Side-chain replacements in a minibinder against a Shewanella gelidii DUF2489 protein

The target is the DUF2489 domain-containing protein from Shewanella gelidii: MTSYAAYLLFKLKKQNMAQKQEQQRQSKLQQQKRNAIYADIRYIAQAMIDDRCELSEGVMRIAKLFEQAAMAEHVQTEYPGIFAHFAVIEHHPIMNARKQLDKQARMKLDLKRMKSESKLEQSILEDAKKLIDFNNKIH

The starting minibinder is: MSEDEELMEALYILIQRIKKALKEMRRRRRHRRRRRRVERLLRRASAAYRAFAPSGDDDEREVFRRVIERVRRRLGRDDDDDDDKPPFDFAF

Structure prediction before any mutation:
């Protein structure tokens, strides 16, 4: 009885160690994913400031990255220019879907996007300047 | 369609052609021919803007003024600085 109980405790200890090792591996993988998202946000924000990226492109990409990180609701008040413009363009067709729109529909959406981009330009660029150092220090 | 709407549509079409030509210019290292095409399109877009601007509203004038100015800035930029950057403006 006592040697069987010692055997069972030894097996539980090994199972607990294996579970902890897997949790550490998954935590490290999650950290690597978060760091990649933050690096992308910083890169796109810098491209917007340098005029290497159209502001609507940068807004779409940054808002999607915040959604991917499950942070979009948390950060909306911190980056009001980006998220105000994203609300305008969020559902606009992009890439091939945009090109398949009839010409008048595409022009109307493009003009709406361009007007919002022009109106919010200063606010979007202020947000981008805040984002070049983004590192999410929330613990 | 009114004359004002025709002028705005013509300007929009020229802007779309410029964006396409800029994307093509960035994908190639030796692009003097492509740069000259963008410059020709920019001259046409500037002329179209001057024809449109008296009849446009303030928002419309500012939208197209910004785009034309952005094209001028990009043409004035050193191409060597852009050669190793991934392409961006492709969603719209």
């Amino acid at each position: 009885m006592t040697s069987y109980a010692a055997y069972l405790l030894f097996k539980l200890k090994k199972q607990n160690m294996a579970q902890k090792q897997e949790q550490q591996r998954q935590s490290k993988l999650q950290q690597q994913k978060r760091n990649a998202i933050y690096a992308d946000i910083r890169y796109i924000a810098q491209a917007m400031i340098d005029d290497r990226c159209e502001l609507s492109e940068g807004v779409m990409r940054i808002a999607k990255l915040f959604e991917q990180a499950a942070m979009a609701e948390h950060v909306q008040t911190e980056y009001p220019g980006i998220f105000a413009h994203f609300a305008v363009i969020e559902h606009h067709p992009i890439m091939n879907a945009r090109k398949q729109l009839d010409k008048q529909a595409r022009m109307k959406l493009d003009l709406k996007r361009m007007k919002s981009e022009s109106k919010l330009e200063q606010s979007i660029l202020e947000d981008a300047k805040k984002l070049i150092d983004f590192n999410n220090k929330i613990h | 369609m009114s004359e004002d709407e025709e002028l705005m549509e013509a300007l929009y079409i020229l802007i779309q052609r410029i964006k396409k030509a800029l994307k093509e210019m960035r994908r190639r290292r030796r692009h003097r021919r492509r740069r000259r095409r963008v410059e020709r399109l920019l001259r046409r877009a500037s002329a179209a803007y001057r024809a449109f601007a008296p009849s446009g509203d303030d928002d419309e004038r500012e939208v197209f003024r910004r785009v034309i100015e952005r094209v001028r800035r990009r043409l004035g930029r050193d191409d060597d600085d852009d050669d190793d950057k991934p392409p961006f403006d492709f969603a719209f």

All structures and changes in binding described here are computed predictions, not measurements.

Step 1 is p.Tyr12Arg+p.Arg66His+p.Lys85Gln+p.Asp89Gly. The binder's Tyr12, in helix 1, contacts target Met107 and Asp110, and Arg66, in helix 3, forms salt bridges with target Glu117 and Glu121. In the binder's tail loop, Lys85 lies against target Arg52, and Asp89 against Cys53 and Glu54. The set is predicted to be strongly deleterious. No reliable pose emerges, so contacts cannot explain the loss, and the starting design remains the running best.

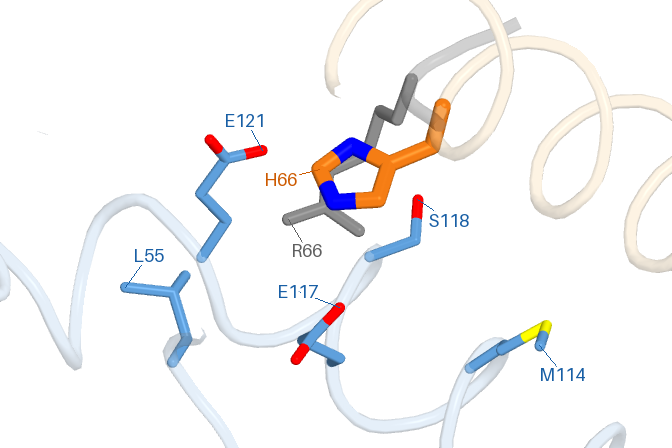
Binder p.Arg66His, with the old side chain gray, the new one orange, and target residues, including Glu117 and Glu121, blue. Only one of the repeated predictions is pictured each time, with dashes for its possible hydrogen bonds; the text goes by what most predictions agree on, which may be fewer bonds.

Step 2 tries p.Val63Thr+p.Ile68Tyr+p.Phe88Ile+p.Ala91Ile. In helix 3, Val63 rests on target Met114 and Lys115, while Ile68 has no lasting contact. In the tail, Phe88 meets target Ala47 and Cys53, and Ala91 meets Glu57, Ile94 and Met95. This is computed to be unfavorable. Ile91 reaches target Met60 and Thr63 adds Ser118, but Ile88 trades Ala47 for Arg61. Helix 1 also loses contacts with target Arg98 and Lys103, which may outweigh the gains.

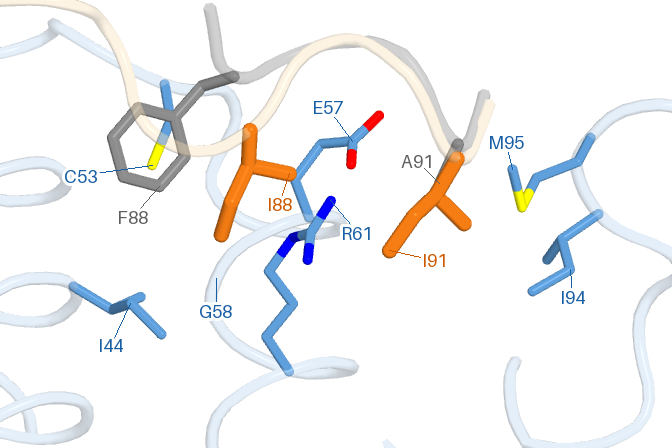
Binder p.Phe88Ile+p.Ala91Ile with target Cys53, Glu57, Arg61, Ile94 and Met95.

Step 3, p.Arg66His+p.Asp89Ser, changes the arginine paired with target Glu117 and Glu121 and the aspartate bonded to the backbone of target Glu54. The pair is predicted to be harmful. His66 hydrogen-bonds to Glu121 without forming salt bridges, and Ser89 makes no stable contact. Although Asp89 sits near target acids, its contacts may be worth that repulsion.

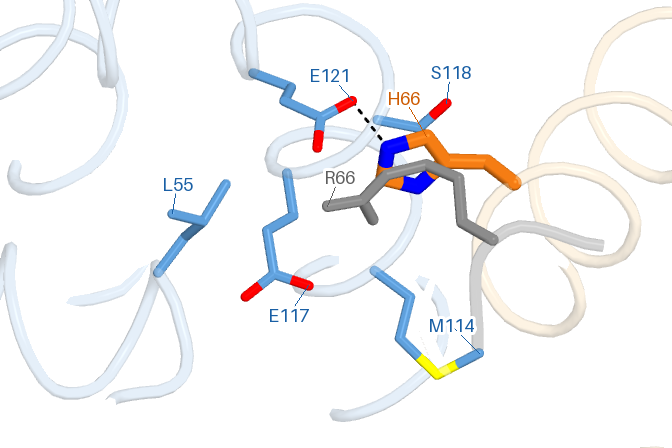
Binder p.Arg66His beside target Glu117, Ser118 and Glu121.

Step 4 makes p.Arg70Lys+p.Arg74Glu in helix 3. Arg70 forms a salt bridge with target Asp51, and Arg74 hydrogen-bonds to that residue's backbone. The change is computed to be very unfavorable, and the binder cannot be placed with confidence. Plausibly, glutamate is repelled by this acidic patch, and lysine cannot reproduce arginine's spread of hydrogen bonds.

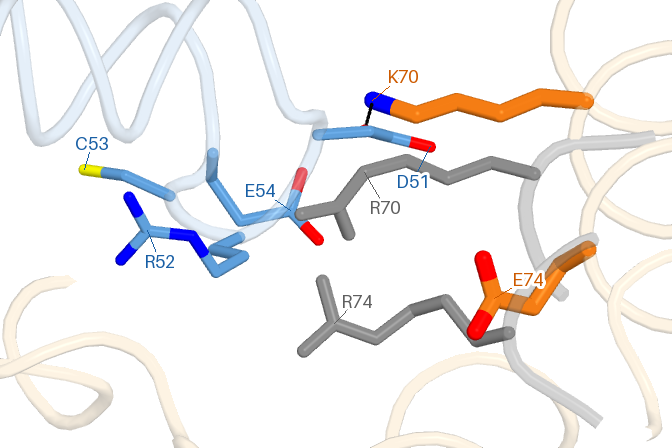
Binder p.Arg70Lys+p.Arg74Glu near target Asp51, Arg52, Cys53 and Glu54.

Step 5 combines p.Arg70Asn+p.Phe88Val+p.Asp89Leu+p.Ala91Val. On the target, Arg70 touches Asp51 and Glu54, Phe88 and Asp89 share Cys53, and Ala91 lies on Ile94. The combination is predicted to be deleterious. Asn70 disengages, Val88 keeps only Cys53, and Leu89 grazes target Glu57. Val91 adds packing against target Met95, apparently too little to compensate.

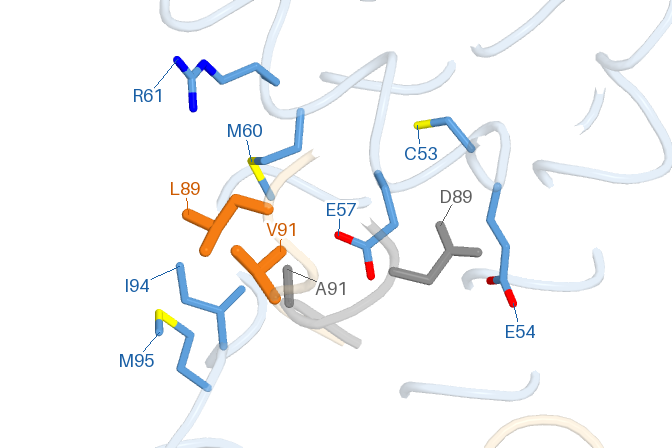
Binder p.Asp89Leu+p.Ala91Val with target Cys53, Glu54, Glu57, Ile94 and Met95.

Step 6 is p.Glu9Arg+p.Arg70Glu+p.Asp89Asn+p.Phe90Leu. Glu9, in helix 1, pairs with target Lys103 and Arg70 with target Asp51. Asp89 contacts target Glu54, and Phe90 brushes Glu57, Arg61 and Met95. Together the replacements are predicted to be severely harmful. There is no trustworthy pose, but reversing the binder's charge at both salt bridges is a likely cause.

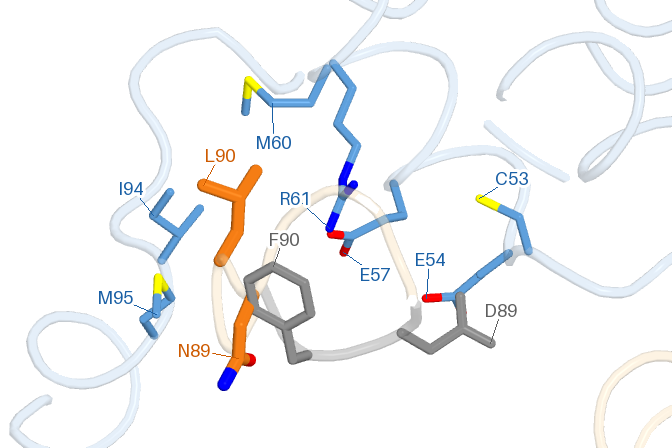
Binder p.Asp89Asn+p.Phe90Leu, overlaid on the earlier pose, near target Glu54, Glu57, Arg61 and Met95.

Step 7 introduces p.Glu9Val+p.Gln16Trp+p.Glu60Gln+p.Ala91Ile. Their target partners are Lys103 and Met107 for Glu9, Arg98 for Gln16, Lys115 (faintly) for Glu60, and Glu57, Ile94 and Met95 for Ala91. The result is computed to be strongly unfavorable. Ile91 again reaches target Met60, but Val9 loses the Lys103 salt bridge and Trp16 the Arg98 hydrogen bond, suggesting that helix 1 needs its polar anchors.

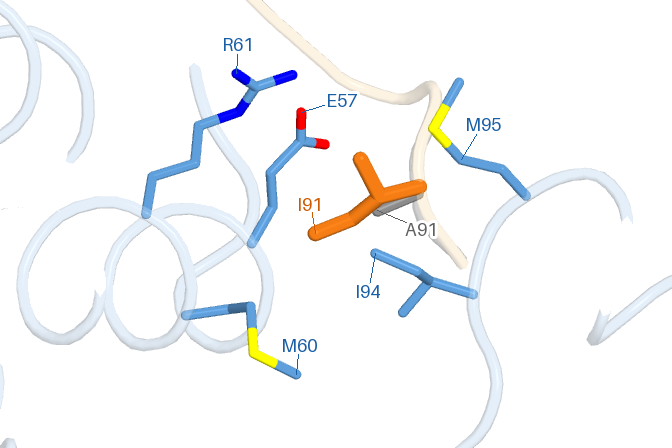
Binder p.Ala91Ile among target Glu57, Met60, Ile94 and Met95.

Step 8 tries p.Val63Arg+p.Arg66Tyr+p.Arg77Gln+p.Asp89Lys. Val63 sits on target Met114 and Lys115, Arg66 pairs with Glu117 and Glu121, Arg77 holds Asp50 and Asp51, and Asp89 bonds to Glu54. The set is predicted to be highly deleterious and gives no dependable pose. Removing arginines from acidic partners while adding one beside a target lysine probably spoils the charge match.

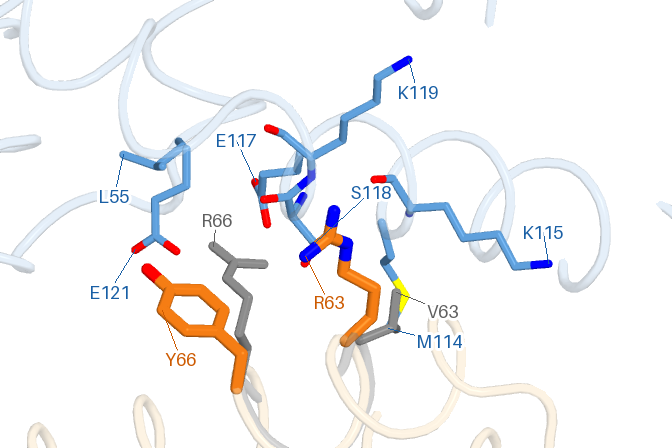
Binder p.Val63Arg+p.Arg66Tyr, overlaid on the earlier pose, with target Met114, Lys115, Glu117 and Glu121.

Step 9, p.Arg77Tyr+p.Phe88Arg, replaces the arginine on target Asp50 and Asp51 and the ring on target Ala47 and Cys53. It is predicted to be very harmful. Both new side chains only skim the target, while binder Phe90 settles against target Met60 and Lys64. Tyrosine cannot supply the salt bridge, and arginine seems ill suited to the nonpolar site that Phe88 fills.

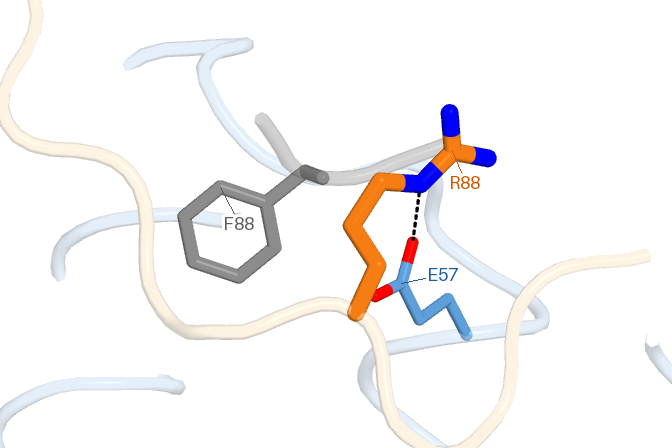
Binder p.Phe88Arg near target Glu57, with the old binder overlaid on the new pose.

Step 10 makes p.Arg44Glu+p.Arg50Asp+p.Arg66His+p.Ala91Ile. Arg44 and Arg50, in helix 2, have no lasting target contact. Arg66 pairs with target Glu117 and Glu121, and Ala91 touches target Glu57, Ile94 and Met95. The set is predicted to be beneficial, and all four replacements enter the running best. His66 hydrogen-bonds to both glutamates, and Ile91 fits against target Glu57, Met60, Ile94 and Met95, keeping its backbone bond to Met95. Binder Asp59 also gains a salt bridge with target Lys115. Fuller nonpolar packing may help, as may fewer positive charges on the arginine-rich helix 2. However, His66 and Ile91 both appear in earlier losing sets, so no single replacement earns the credit.

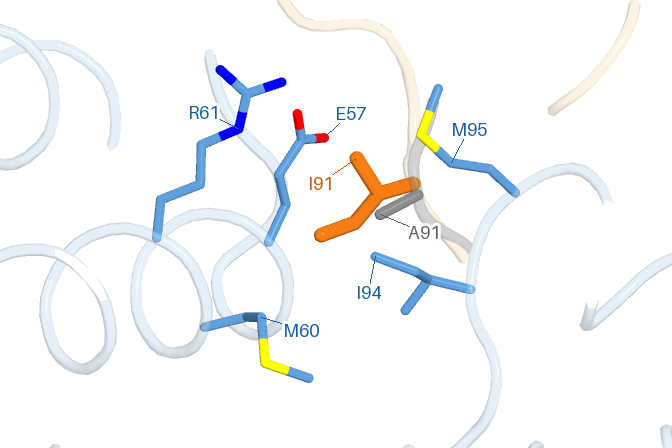
Binder p.Ala91Ile with target Glu57, Met60, Arg61, Ile94 and Met95.

Step 11 is p.Arg35Ala+p.Ala51Ile, at two helix 2 positions without stable target contacts. The pair is computed to be strongly unfavorable and yields no reliable pose. Contacts do not explain this, though the binder's own fold might be disturbed.

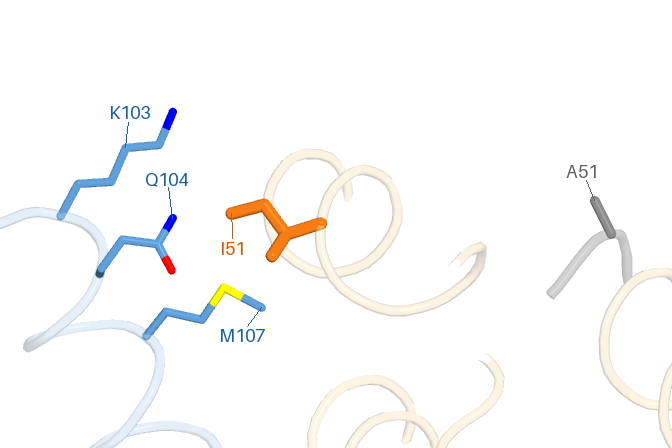
Binder p.Ala51Ile, overlaid on the earlier pose, with target Lys103, Gln104 and Met107.

Step 12 tries p.Met8Ala+p.Asp59Glu. Met8, in helix 1, now only grazes target Met107, while Asp59, in helix 3, pairs with target Lys115. This is computed to be favorable, and both replacements join the running best. Ala8 has no steady contact, Glu59 keeps the salt bridge, and binder Glu62 loses a hydrogen bond to target Ser118. The contacts show no obvious gain, but glutamate's longer reach and greater preference for helices could contribute.

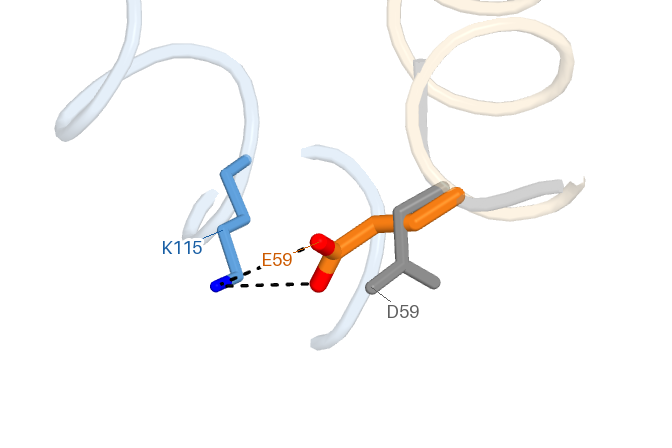
Binder p.Asp59Glu beside target Lys115.

Step 13 alters the tail with p.Pro86Lys+p.Phe90Asn. Pro86 lightly touches target Tyr43, and the Phe90 backbone bonds to target Glu57. The change is predicted to be severely deleterious. Lys86 gains a backbone bond to Tyr43, but Asn90 hardly reaches Glu57, and binder Gln16 lets go of target Arg98. Without the rigid proline and bulky ring, the tail may be less well ordered.

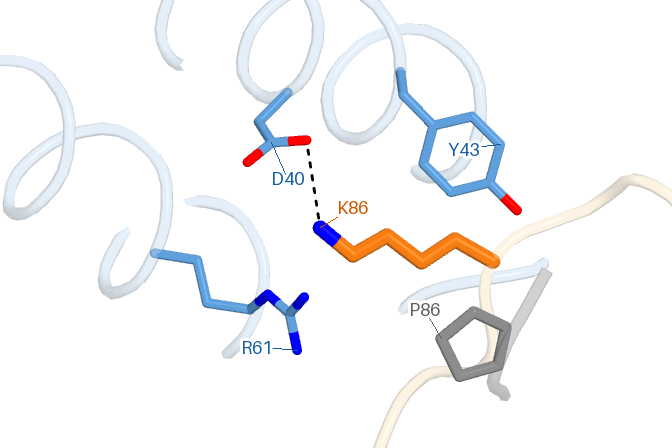
Binder p.Pro86Lys near target Asp40, Tyr43 and Arg61.

Step 14 combines p.Glu59Thr+p.Arg77Lys+p.Asp81Ser+p.Lys85Val. On the target, Glu59 pairs with Lys115, Arg77 bonds to the Asp50 backbone, Asp81 brushes Arg52, and Lys85 now lies on Tyr43. These replacements are predicted to be very harmful. Thr59 and Ser81 lose contact, Lys77 only skims Asp50 and Asp51, and Val85 shifts to Arg52. Loosening both ends of helix 3 is a likely cost.

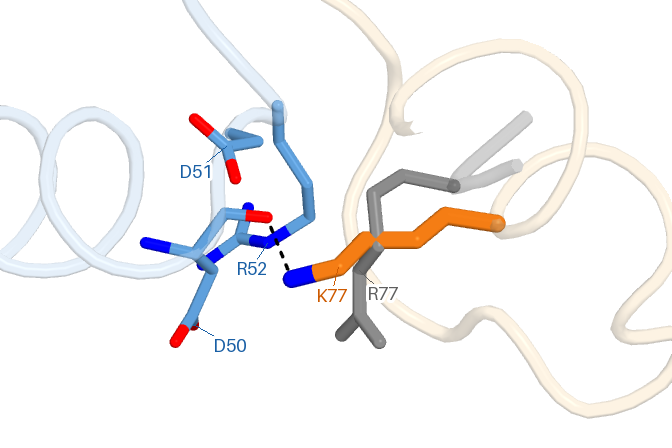
Binder p.Arg77Lys with target Asp50, Asp51 and Arg52.

Step 15 is p.Phe64Leu+p.Val67Ile+p.Arg74Leu+p.Ile91Thr. Phe64 covers target Leu111, Val67 meets Met114, Arg74 lies along Arg52 and Cys53, and Ile91 fills the site around Met60 and Ile94. The set is computed to be highly unfavorable. With no credible pose the cause is uncertain, but polar threonine may suit its site poorly, and the other replacements may upset the fit of helix 3.

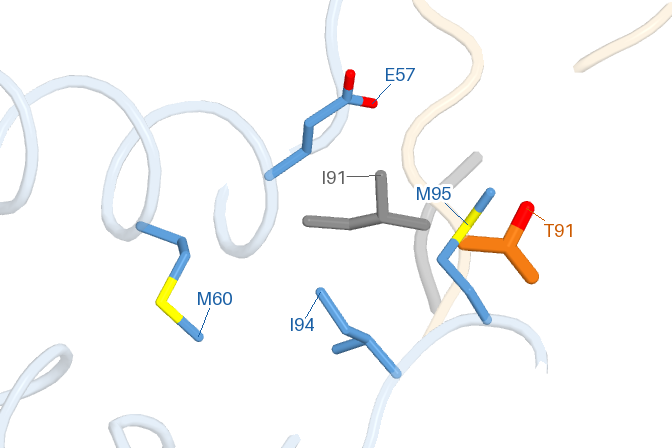
Binder p.Ile91Thr among target Glu57, Met60, Ile94 and Met95.

Step 16 makes p.Ser55Leu+p.Phe88Ile. Ser55, in helix 2, has no stable contact, whereas Phe88 now spans target Tyr43, Ile44, Ala47, Cys53, Glu57 and Arg61. The pair is predicted to be strongly deleterious. Ile88 gains a backbone bond to target Arg52 but loses Ile44 and Ala47. As with every earlier substitute, Ala47 is left behind, suggesting that the ring's reach matters, although Leu55 could act indirectly.

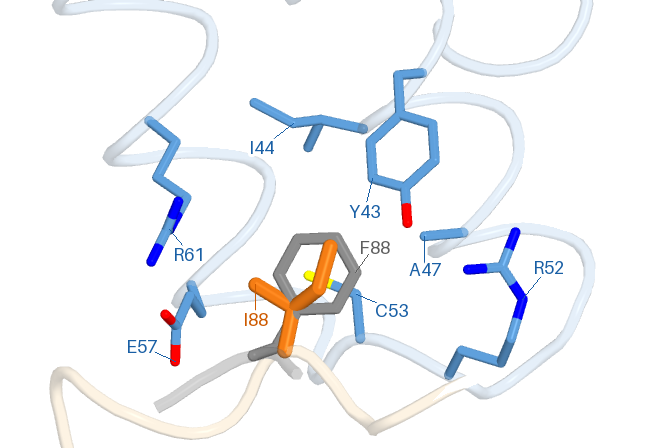
Binder p.Phe88Ile with target Tyr43, Ile44, Ala47 and Cys53.

Step 17, p.Val63Thr+p.Arg74Lys, changes the valine on target Met114 and Lys115 and the arginine on target Arg52 and Cys53. It is predicted to be severely harmful. Thr63 keeps the same neighbors, while Lys74 pairs with target Glu54 and binder Lys19 loses its own bridge to that residue. The new salt bridge may merely displace an old one, and a hydroxyl beside Met114 may add a penalty.

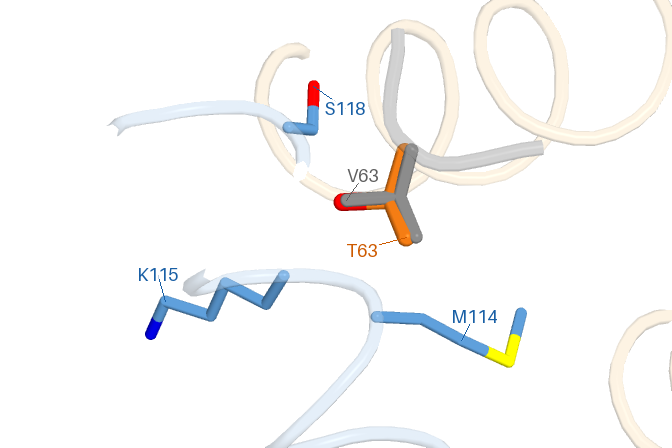
Binder p.Val63Thr beside target Met114, Lys115 and Ser118.

Step 18 tries p.Phe64Met+p.Phe92Met. Phe64 rests on target Leu111, and Phe92 nestles among target Ser56, Glu57, Met60, Ile89, Ile94 and Arg113. The pair is computed to be very unfavorable, with no reliable pose. Flexible methionine probably fails to replace a flat, rigid ring at one or both sites.

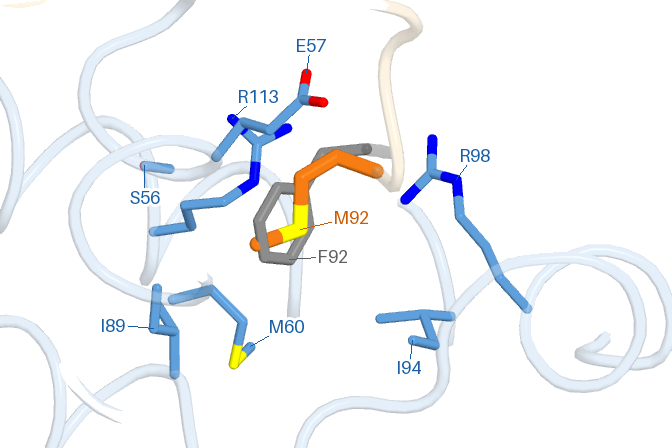
Binder p.Phe92Met among target Ser56, Met60, Ile89, Ile94 and Arg113.

The best predicted design overall comes from step 12 and carries p.Met8Ala+p.Arg44Glu+p.Arg50Asp+p.Asp59Glu+p.Arg66His+p.Ala91Ile: MSEDEELAEALYILIQRIKKALKEMRRRRRHRRRRRRVERLLREASAAYDAFAPSGDDEEREVFRHVIERVRRRLGRDDDDDDDKPPFDFIF

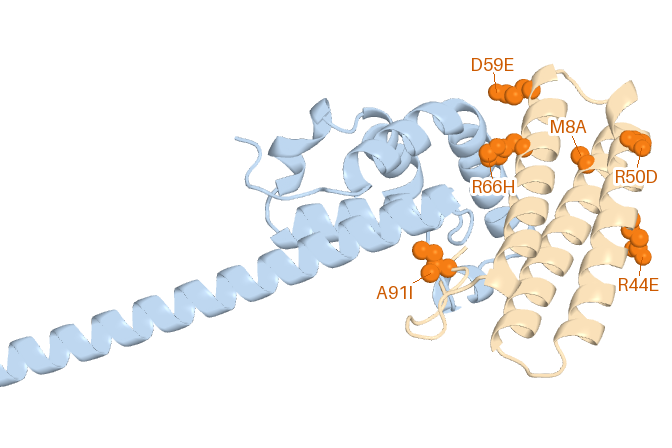
The whole final complex, with the target pale blue, the binder pale orange, and side chains that differ from the start as orange spheres.

Since no replacement is tested alone, the target's preferences are inferences. In the binder's tail, the predictions favor large nonpolar side chains: Phe88 reaching target Ile44 and Ala47, and Ile91 and Phe92 around target Met60 and Ile94, with Pro86, Asp89 and Phe90 left in place. In helix 1, they favor keeping Glu9 and Tyr12 by target Met107, Gln16 bonded to Arg98, and Lys19 paired with Glu54.

Along helix 3, they favor an acid at 59 for target Lys115, nonpolar Val63, Phe64 and Val67 over target Leu111 and Met114, and a hydrogen-bond donor at 66 for target Glu117 and Glu121. Arginines at 70, 74 and 77 suit the target stretch from Asp50 to Glu54, and even the sets that substitute lysine are predicted to bind less well. The predictions argue against reversing charges at salt bridges, replacing the interface phenylalanines, putting polar groups in nonpolar sites, and assuming that positions outside the interface are free to change.